# Designing a minibinder against phage shock protein A

The target is phage shock protein A from Enterobacteriaceae.

Target sequence: MRMLEQHIRDAKAELDKAGKSRVDLLARVKLSHDKLKDLRERKASLEARALEALSKNVNPSLINEVAEEIARLENLITAEEQVLSNLEVSRDGVEKAVTATAQRIAQFEQQMEVVKATEAMQRAQQAVTTSTVGASSSVSTAAENP

Starting binder sequence: SDEPLPGESPSEYKLRRLRAAIDEQKLLIELLHAGPQTPEVLEVVAELRDIGDSPPDSTPEERAARVQAAVAKLQ

Backbone model:
């Protein structure tokens, strides 16, 4: 009994650690989403200003500088899209693993309640048998293949 | 095999299998949490998930060895 209770406590401690990993990944996903939104807004703003400058035949060297900055933002967006995709895979995987871990702990606790009830019934039957036969008592496990 | 070891009670067997399953999930979570998901890492994660999702036709010790072999590919 003491070993069983310790194993359950250890399993629940691992579930708590998994929950902290989930929270961290949720935060990272949000930060990546916010970074992407900012980069896309900055790119859209520069594109609008570049189109306006082109329609007015403004300074060609300014147009080249803006085009270079738009290209840099496109590269940053592509890189951050990959980061976000990876974070979302990790988040979804950890959510499934946390759920699976919680379910396995609950199933184990339920299975142990059945074992305890079976053992109690076996001890009651053994006490009756010992009383009728007069033999020395022995502990028998009530746990059998379900 | 799926059977208890000699002298192992059904409750001891179920506990051993629970521990193995939780250790597999812990390792999966650690890999998913640790940073960039390269194709190499995602392949190992998929392998660990297959080990965890398959019916237990091997002992927890054999499953642990398979898990360690999969993780070793990242080093």

All structures and binding changes here are computer predictions, not laboratory measurements.

## Leucine 18 to asparagine, leucine 28 to serine

The starting binder is the first template, the best design so far against which a variant is judged. It has no reliable placement on the target, so contacts are unknown for Leu18 and Leu28 in its first helix. How does making both polar look for binding?

Poor: predicted binding deteriorates. The variant cannot be placed either, so there are no contacts to explain why.

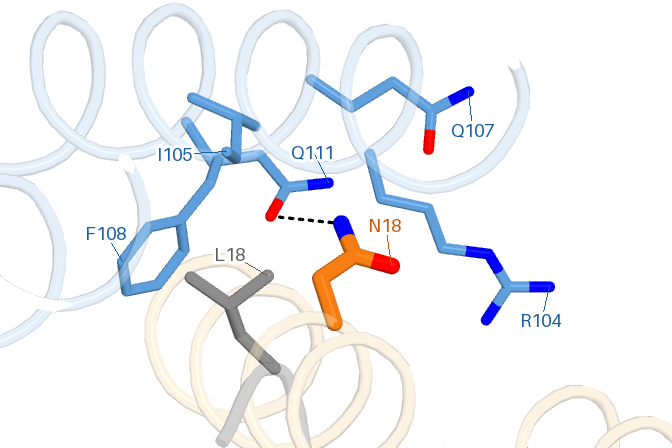
Binder leucine 18 to asparagine, with the old side chain gray, the new one orange, and target residues including Arg104, Phe108 and Gln111 blue. The close-ups each come from a single predicted structure, whose polar contacts are dashed; only those that persist from model to model count as bonds in the text.

## Arginine 49 to phenylalanine

Arg49, in the binder's second helix, also has no known partner. Will an aromatic ring here let the binder engage the target more strongly?

No, the prediction is weaker engagement. The binder's placement stays uncertain, leaving the cause open.

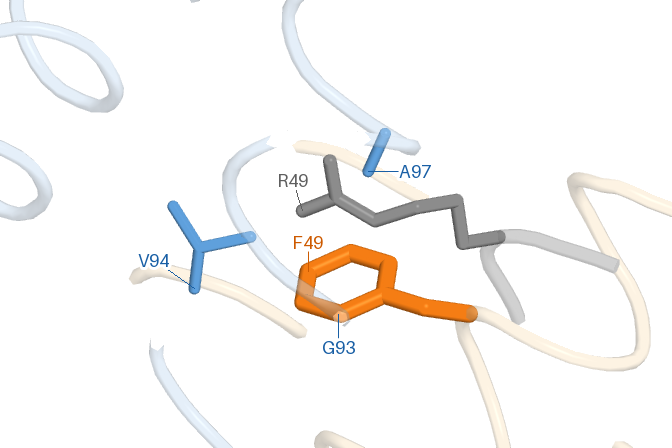
Arginine 49 to phenylalanine near target Gly93, Val94 and Ala97, with the old binder laid onto the new pose.

## Leucine 42 to arginine

Leu42 lies earlier in the same binder helix, again without assignable contacts. Is an arginine variant expected to keep, gain or lose binding?

It is likely to gain binding, and becomes the template. Arg42 hydrogen-bonds to target Asn86. A long polar side chain can make a bond that leucine cannot, which may help settle the binder in one place.

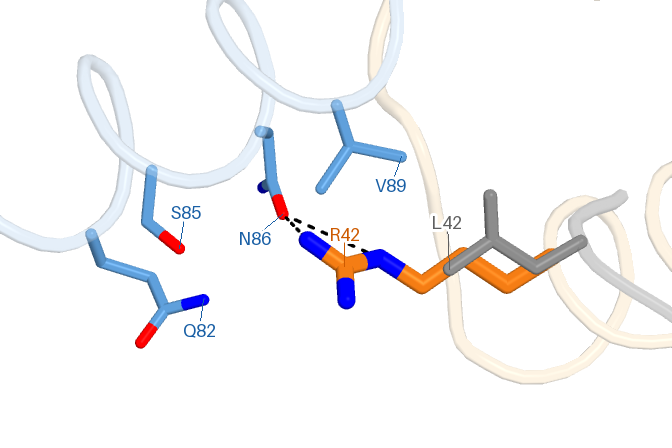
Leucine 42 to arginine, with target Gln82, Ser85, Asn86 and Val89.

## Leucine 18 to threonine, alanine 21 to glycine

In this template, binder Leu18 rests against target Arg104 and Phe108, and binder Ala21 against Arg104. If both were made smaller, would binding suffer?

Yes, it is predicted to suffer, and the placement becomes uncertain. Threonine offers less nonpolar surface and glycine tends to loosen helices, so either could be responsible.

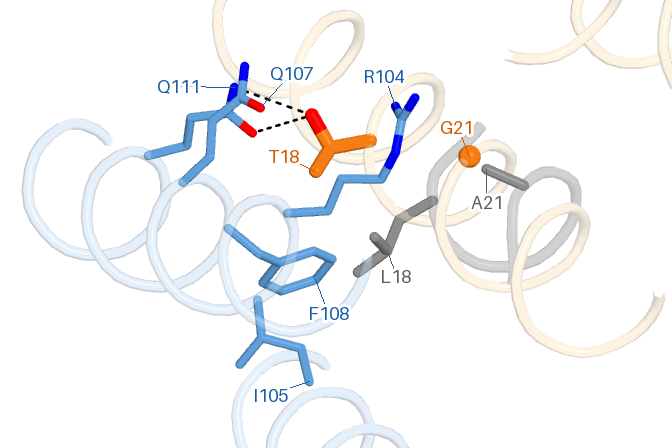
Leucine 18 to threonine and alanine 21 to glycine, with target Arg104, Ile105 and Phe108.

## Isoleucine 22 to proline, lysine 26 to histidine

Binder Ile22 touches target Ala11 and Glu14, while binder Lys26 forms a salt bridge with that glutamate. Is binding preserved with proline and histidine in their places?

No, predicted binding is greatly reduced, and no dependable pose remains. Proline probably disrupts the first helix, and the shorter, mostly neutral histidine is a poor substitute in a salt bridge.

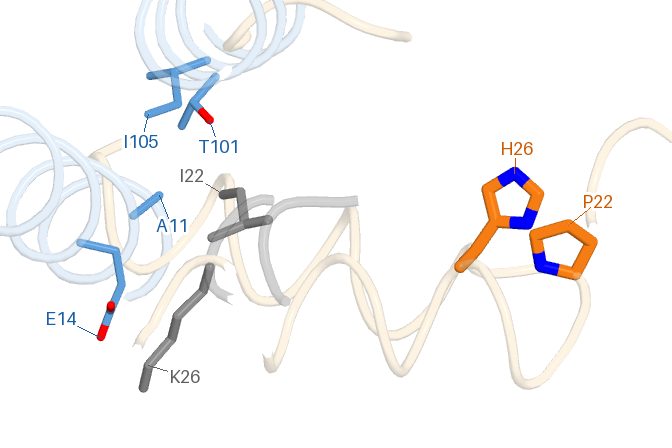
Isoleucine 22 to proline and lysine 26 to histidine, overlaid on the template's pose near target Ala11 and Glu14.

## Glutamine 37 to proline

Gln37 sits in the loop between the binder's helices and leans on target Asn86. How does proline look here?

Very poor: predicted binding falls sharply, and the binder no longer has a clear placement. Loops often accept proline, but this one may need a backbone shape that the ring forbids, or the glutamine's contact.

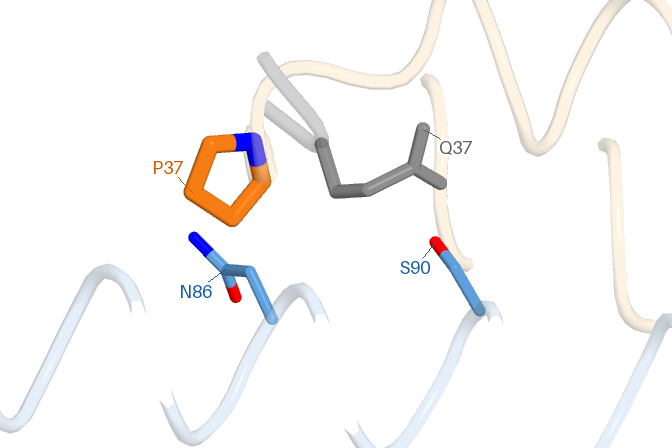
Glutamine 37 to proline, overlaid on the template's pose near target Asn86 and Ser90.

## Isoleucine 29 to aspartate, histidine 33 to glycine

Binder Ile29 nestles against target Ala18, Val94 and Ala97. Binder His33 touches target Ser21, Asp24 and Leu25, hydrogen-bonding to the aspartate. Will aspartate at 29 and glycine at 33 strengthen engagement?

No, it is predicted to be far weaker, with no trustworthy pose. Burying a charge in a nonpolar patch is a plausible cause, although glycine may also fray the helix.

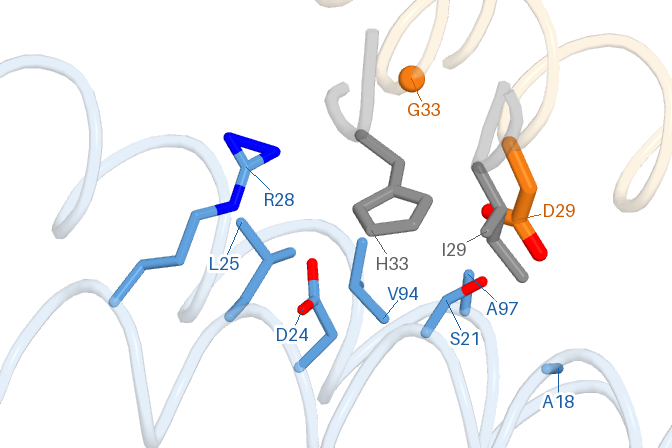
Isoleucine 29 to aspartate and histidine 33 to glycine, overlaid on the template's pose near target Ala18, Ser21, Asp24, Leu25 and Val94.

## Lysine 14 to glutamate, alanine 21 to valine

Binder Lys14 lies against target Phe108 and Gln111, and binder Ala21 against target Arg104. With the first reversed in charge and the second enlarged, should we expect binding to be kept, gained or lost?

A large loss is likely, and the pose becomes unreliable. Glutamate has less hydrocarbon than lysine to lay against an aromatic ring, while branched valine suits a helix less well than alanine. Their effects cannot be separated.

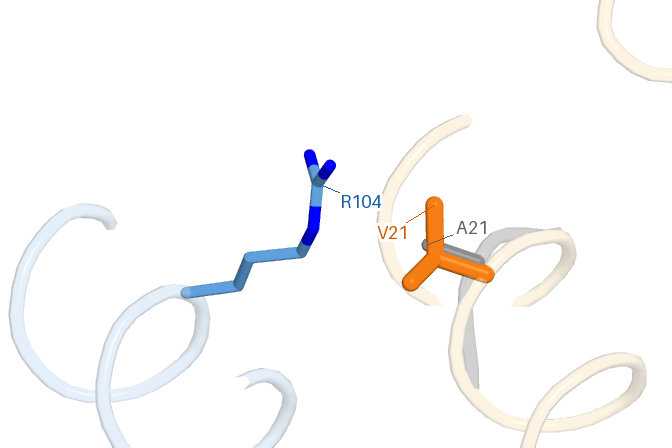
Alanine 21 to valine, with target Arg104.

## Lysine 14 to leucine, isoleucine 22 to methionine

Binder Lys14 meets target Phe108 and Gln111, and binder Ile22 meets target Ala11 and Glu14. If they became leucine and methionine, would binding suffer?

No, predicted binding improves greatly, and this variant becomes the template. Leu14 keeps the lysine's partners and adds target Leu4 and Met112. Met22 keeps Ala11 and reaches target Thr101 and Ile105. Both now bridge the target's two helical stretches, suggesting that nonpolar side chains suit the groove between them, though neither mutation is tested alone. Nearby, binder Pro10 gains contact with target Val115, and binder Arg17 with target Phe108 and Gln111.

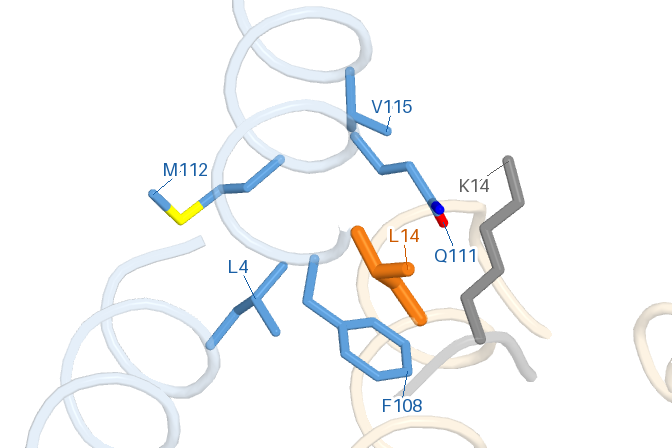
Lysine 14 to leucine, with target Leu4, Phe108, Gln111 and Met112.

## Arginine 19 to tyrosine, leucine 28 to glycine

Binder Arg19 lies against target His7 and hydrogen-bonds to it, whereas binder Leu28 only grazes target Ala97. Is binding preserved with tyrosine and glycine?

No, it drops steeply in the prediction, and the placement is in doubt. The His7 bond may be missed, or a glycine in mid-helix may destabilize the binder, however little the leucine touches.

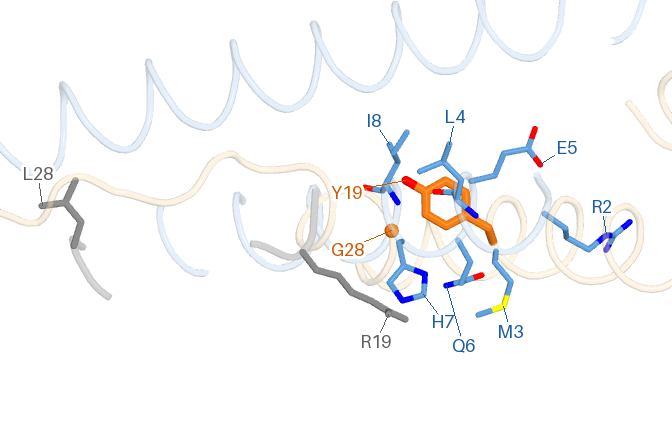
Arginine 19 to tyrosine and leucine 28 to glycine, overlaid on the template's pose near target Met3, Leu4 and His7.

## Leucine 15 to glutamine, glycine 52 to tryptophan

Binder Leu15 contacts target Leu4 and His7. Gly52, in the binder's second helix, hydrogen-bonds through its backbone to target Arg104. How do glutamine and tryptophan look for binding?

Very poor: predicted binding deteriorates markedly. Gln15 keeps the leucine's partners and adds target Met3. Trp52 presses on target Ala100 and Arg104, but the backbone bond is gone. The large ring may crowd a close approach, or glutamine may be too polar beside Leu4. Either way, new contacts need not mean a better fit.

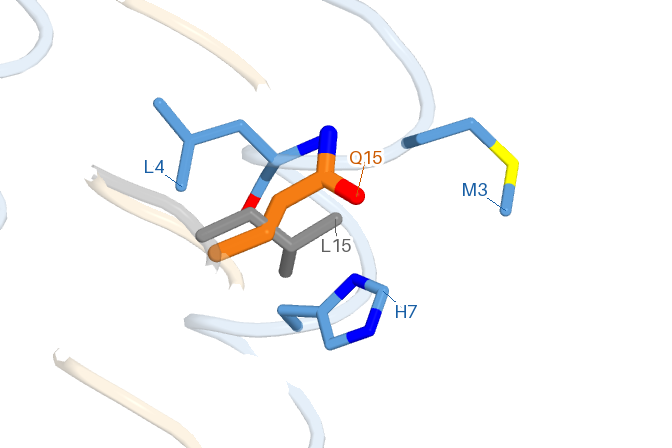
Leucine 15 to glutamine, with target Met3, Leu4 and His7.

## Glutamine 25 to phenylalanine, arginine 49 to phenylalanine

Binder Gln25 hydrogen-bonds to target Thr101, and binder Arg49 sits close to target Lys96, another positive charge. Will phenylalanine at both positions let the binder engage more strongly?

Yes, stronger engagement is predicted, and the pair is carried forward. Phe25 fits among target Leu15, Ala18, Ala97, Val98 and Thr101, while Phe49 covers target Gly93, Lys96 and Ala97. Filling a nonpolar hollow and removing a repulsion could both help. Phe49 alone fared worse in the starting binder, so either its value depends on the surrounding design or Phe25 supplies the gain.

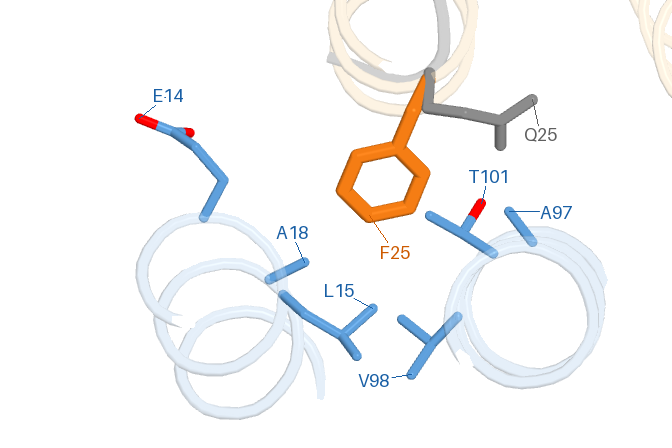
Glutamine 25 to phenylalanine, with target Leu15, Ala18, Ala97, Val98 and Thr101.

## Phenylalanine 25 to tyrosine, leucine 32 to threonine

Binder Phe25 occupies that hollow. Binder Leu32 rests on target Gly93 and Val94, and its backbone hydrogen-bonds to target Ser90. Is the tyrosine and threonine variant expected to keep, gain or lose binding?

It is likely to lose binding. Tyr25 trades target Ala18 for Glu14, and Thr32 keeps the backbone bond but loses Val94. The tyrosine hydroxyl may sit badly in the hollow, or threonine may be too short.

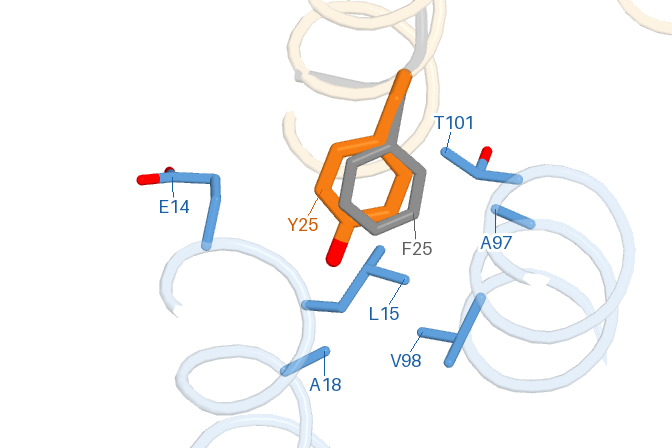
Phenylalanine 25 to tyrosine, with target Glu14, Leu15, Ala18 and Val98.

## Leucine 15 to alanine, histidine 33 to threonine

Binder Leu15 now touches target Met3, Leu4 and His7. Binder His33 hydrogen-bonds to target Ser21 and lies against Leu25. If they shrank to alanine and threonine, would binding suffer?

No, it is actually predicted to improve, making this the template. Ala15 retains Leu4 and His7, while Thr33 only brushes target Ser21, Leu25 and Val94. Elsewhere, binder Ser11, Leu14 and Leu18 gain contacts with target Leu4, Phe108 and Ala11, respectively. The mutated residues' own contacts do not explain the gain, but less bulk may let the helix seat better.

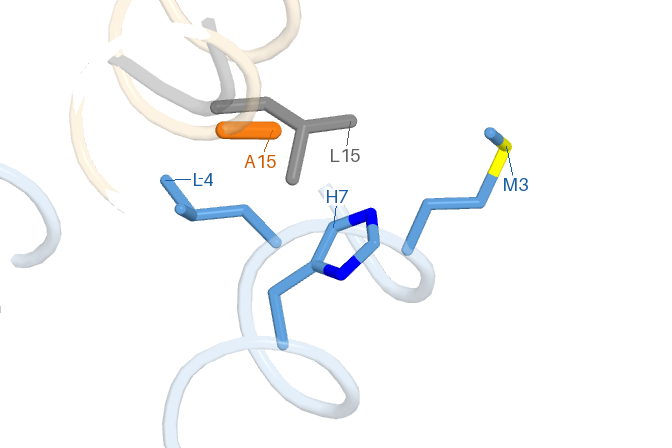
Leucine 15 to alanine, with target Met3, Leu4 and His7.

## Leucine 14 to phenylalanine, phenylalanine 49 to asparagine

Binder Leu14 sits among target Leu4, Phe108 and Gln111, and binder Phe49 spans target Gly93, Lys96 and Ala97. Is binding preserved with phenylalanine at 14 and asparagine at 49?

No, the predicted reduction is large. Phe14 keeps the same partners, but Asn49 retains only Lys96. Binder Pro10 and Ser11 also lose their hold on the target. The larger ring may lift that end of the helix, and asparagine leaves a nonpolar patch uncovered.

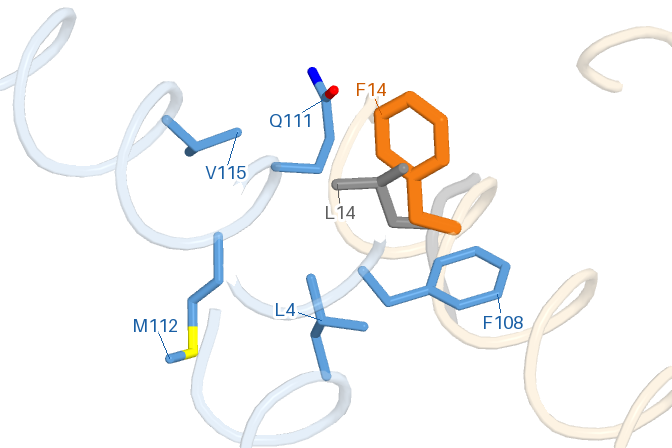
Leucine 14 to phenylalanine, with target Leu4, Phe108, Gln111 and Val115.

## Leucine 18 to glutamine, leucine 28 to methionine

Binder Leu18 is surrounded by target His7, Ile8, Ala11 and Phe108, while binder Leu28 touches target Ala97. How do glutamine and methionine look here?

Very poor: computed binding is much weaker, and the pose is no longer credible. A polar amide in the groove is the likelier cause. That fits the earlier asparagine and threonine variants at 18, although each also carries a second mutation.

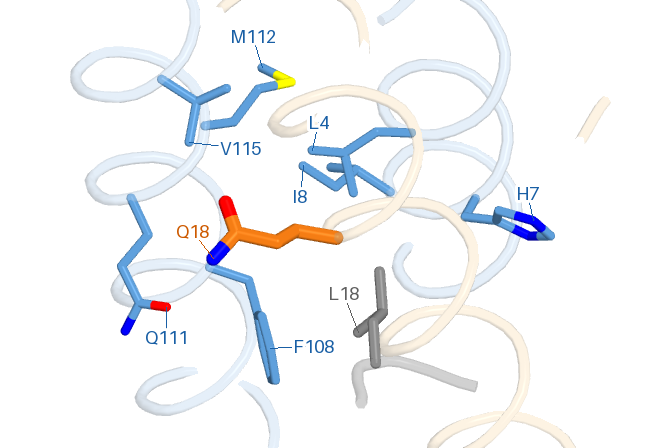
Leucine 18 to glutamine, overlaid on the template's pose near target His7, Ile8 and Phe108.

## Arginine 17 to leucine, leucine 32 to tyrosine

Binder Arg17 leans on target Phe108, close to the like-charged Arg104. Binder Leu32 covers target Gly93 and Val94 and has its backbone bond to Ser90. Will leucine at 17 and tyrosine at 32 strengthen engagement?

No, it is predicted to weaken. Leu17 keeps Phe108 without the repulsion, and Tyr32 keeps the leucine's contacts while also resting on Ser90. These contacts offer little explanation, though binder Arg42 does lose touch with target Val89.

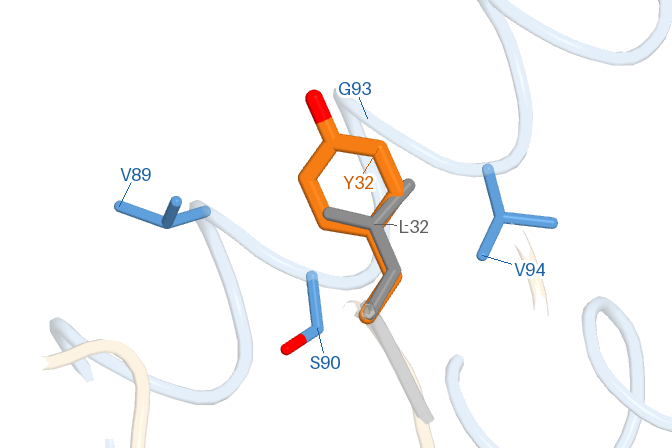
Leucine 32 to tyrosine, with target Val89, Ser90, Gly93 and Val94.

## Phenylalanine 25 to glutamine, leucine 28 to tryptophan

Binder Phe25 fills the hollow by target Leu15 and Val98, and binder Leu28 adjoins target Ala97. With glutamine restored and tryptophan added, is binding expected to be kept, gained or lost?

A heavy loss is likely, and the binder cannot be placed with confidence. Glutamine probably underfills the hollow. Earlier templates hold a pose with Gln25, however, so the bulky tryptophan may well contribute.

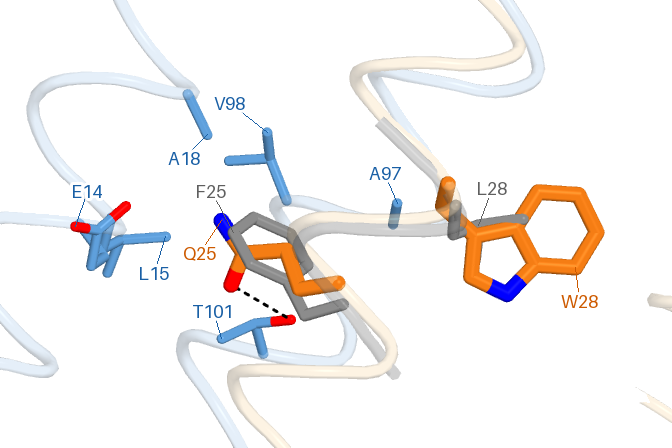
Phenylalanine 25 to glutamine and leucine 28 to tryptophan, overlaid on the template's pose near target Leu15, Ala18, Ala97 and Val98.

## Leucine 32 to tryptophan, glutamine 37 to histidine

Binder Leu32 lies over target Gly93 and Val94, with its backbone bonded to Ser90, and the binder's loop residue Gln37 touches target Val89. If they became tryptophan and histidine, would binding suffer?

Yes, severely, according to the prediction. Trp32 keeps those contacts and adds Val89, while His37 leaves Val89 and hydrogen-bonds to Ser90. Farther away, binder Leu14 loses target Phe108. The local contacts do not account for the drop, but extra bulk may shift the whole helix.

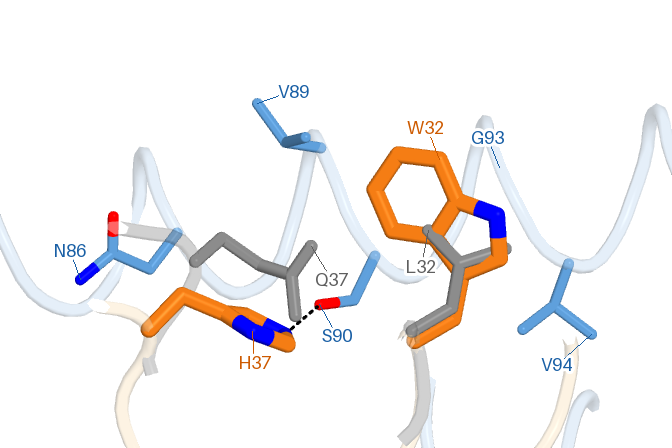
Leucine 32 to tryptophan and glutamine 37 to histidine, with target Val89, Ser90, Gly93 and Val94.

## What this target wants from a binder

The best design is the variant that introduces Ala15 and Thr33, and it also carries Leu14, Met22, Phe25, Arg42 and Phe49. Its modelled interface is confident, and its predicted binding is far better than the starting binder's.

Final binder sequence: SDEPLPGESPSEYLARRLRAAMDEFKLLIELLTAGPQTPEVREVVAELFDIGDSPPDSTPEERAARVQAAVAKLQ

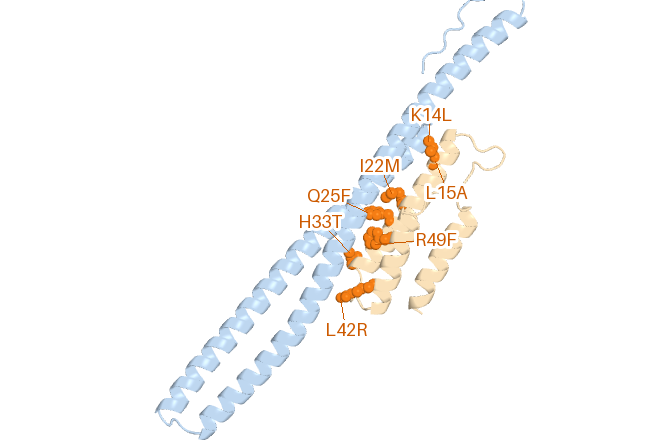
The final complex, with the target pale blue, the binder pale orange, and side chains that differ from the start as orange spheres.

The predictions favor a nonpolar stripe along the binder's first helix, laid between the target's helices. Binder Leu14 and Leu18 meet the region around target Leu4, Ile8 and Phe108, and flexible Met22 spans target Ala11 and Ile105. Phe25 fills the hollow by target Leu15 and Val98, while Ile29 and Leu32 cover target Val94. Small residues appear to suit binder positions 15 and 33.

On the second helix, the favored design has arginine at 42 to bond with target Asn86, phenylalanine at 49 over target Gly93 and Ala97, and glycine at 52, whose backbone bonds to target Arg104.

The predictions argue against polar or charged replacements along the stripe, proline or glycine within the first helix, proline at loop position 37, and large rings at 14, 28, 32 or 52. Most of these lessons come from paired mutations, so they are firmer for the combinations than for any single residue.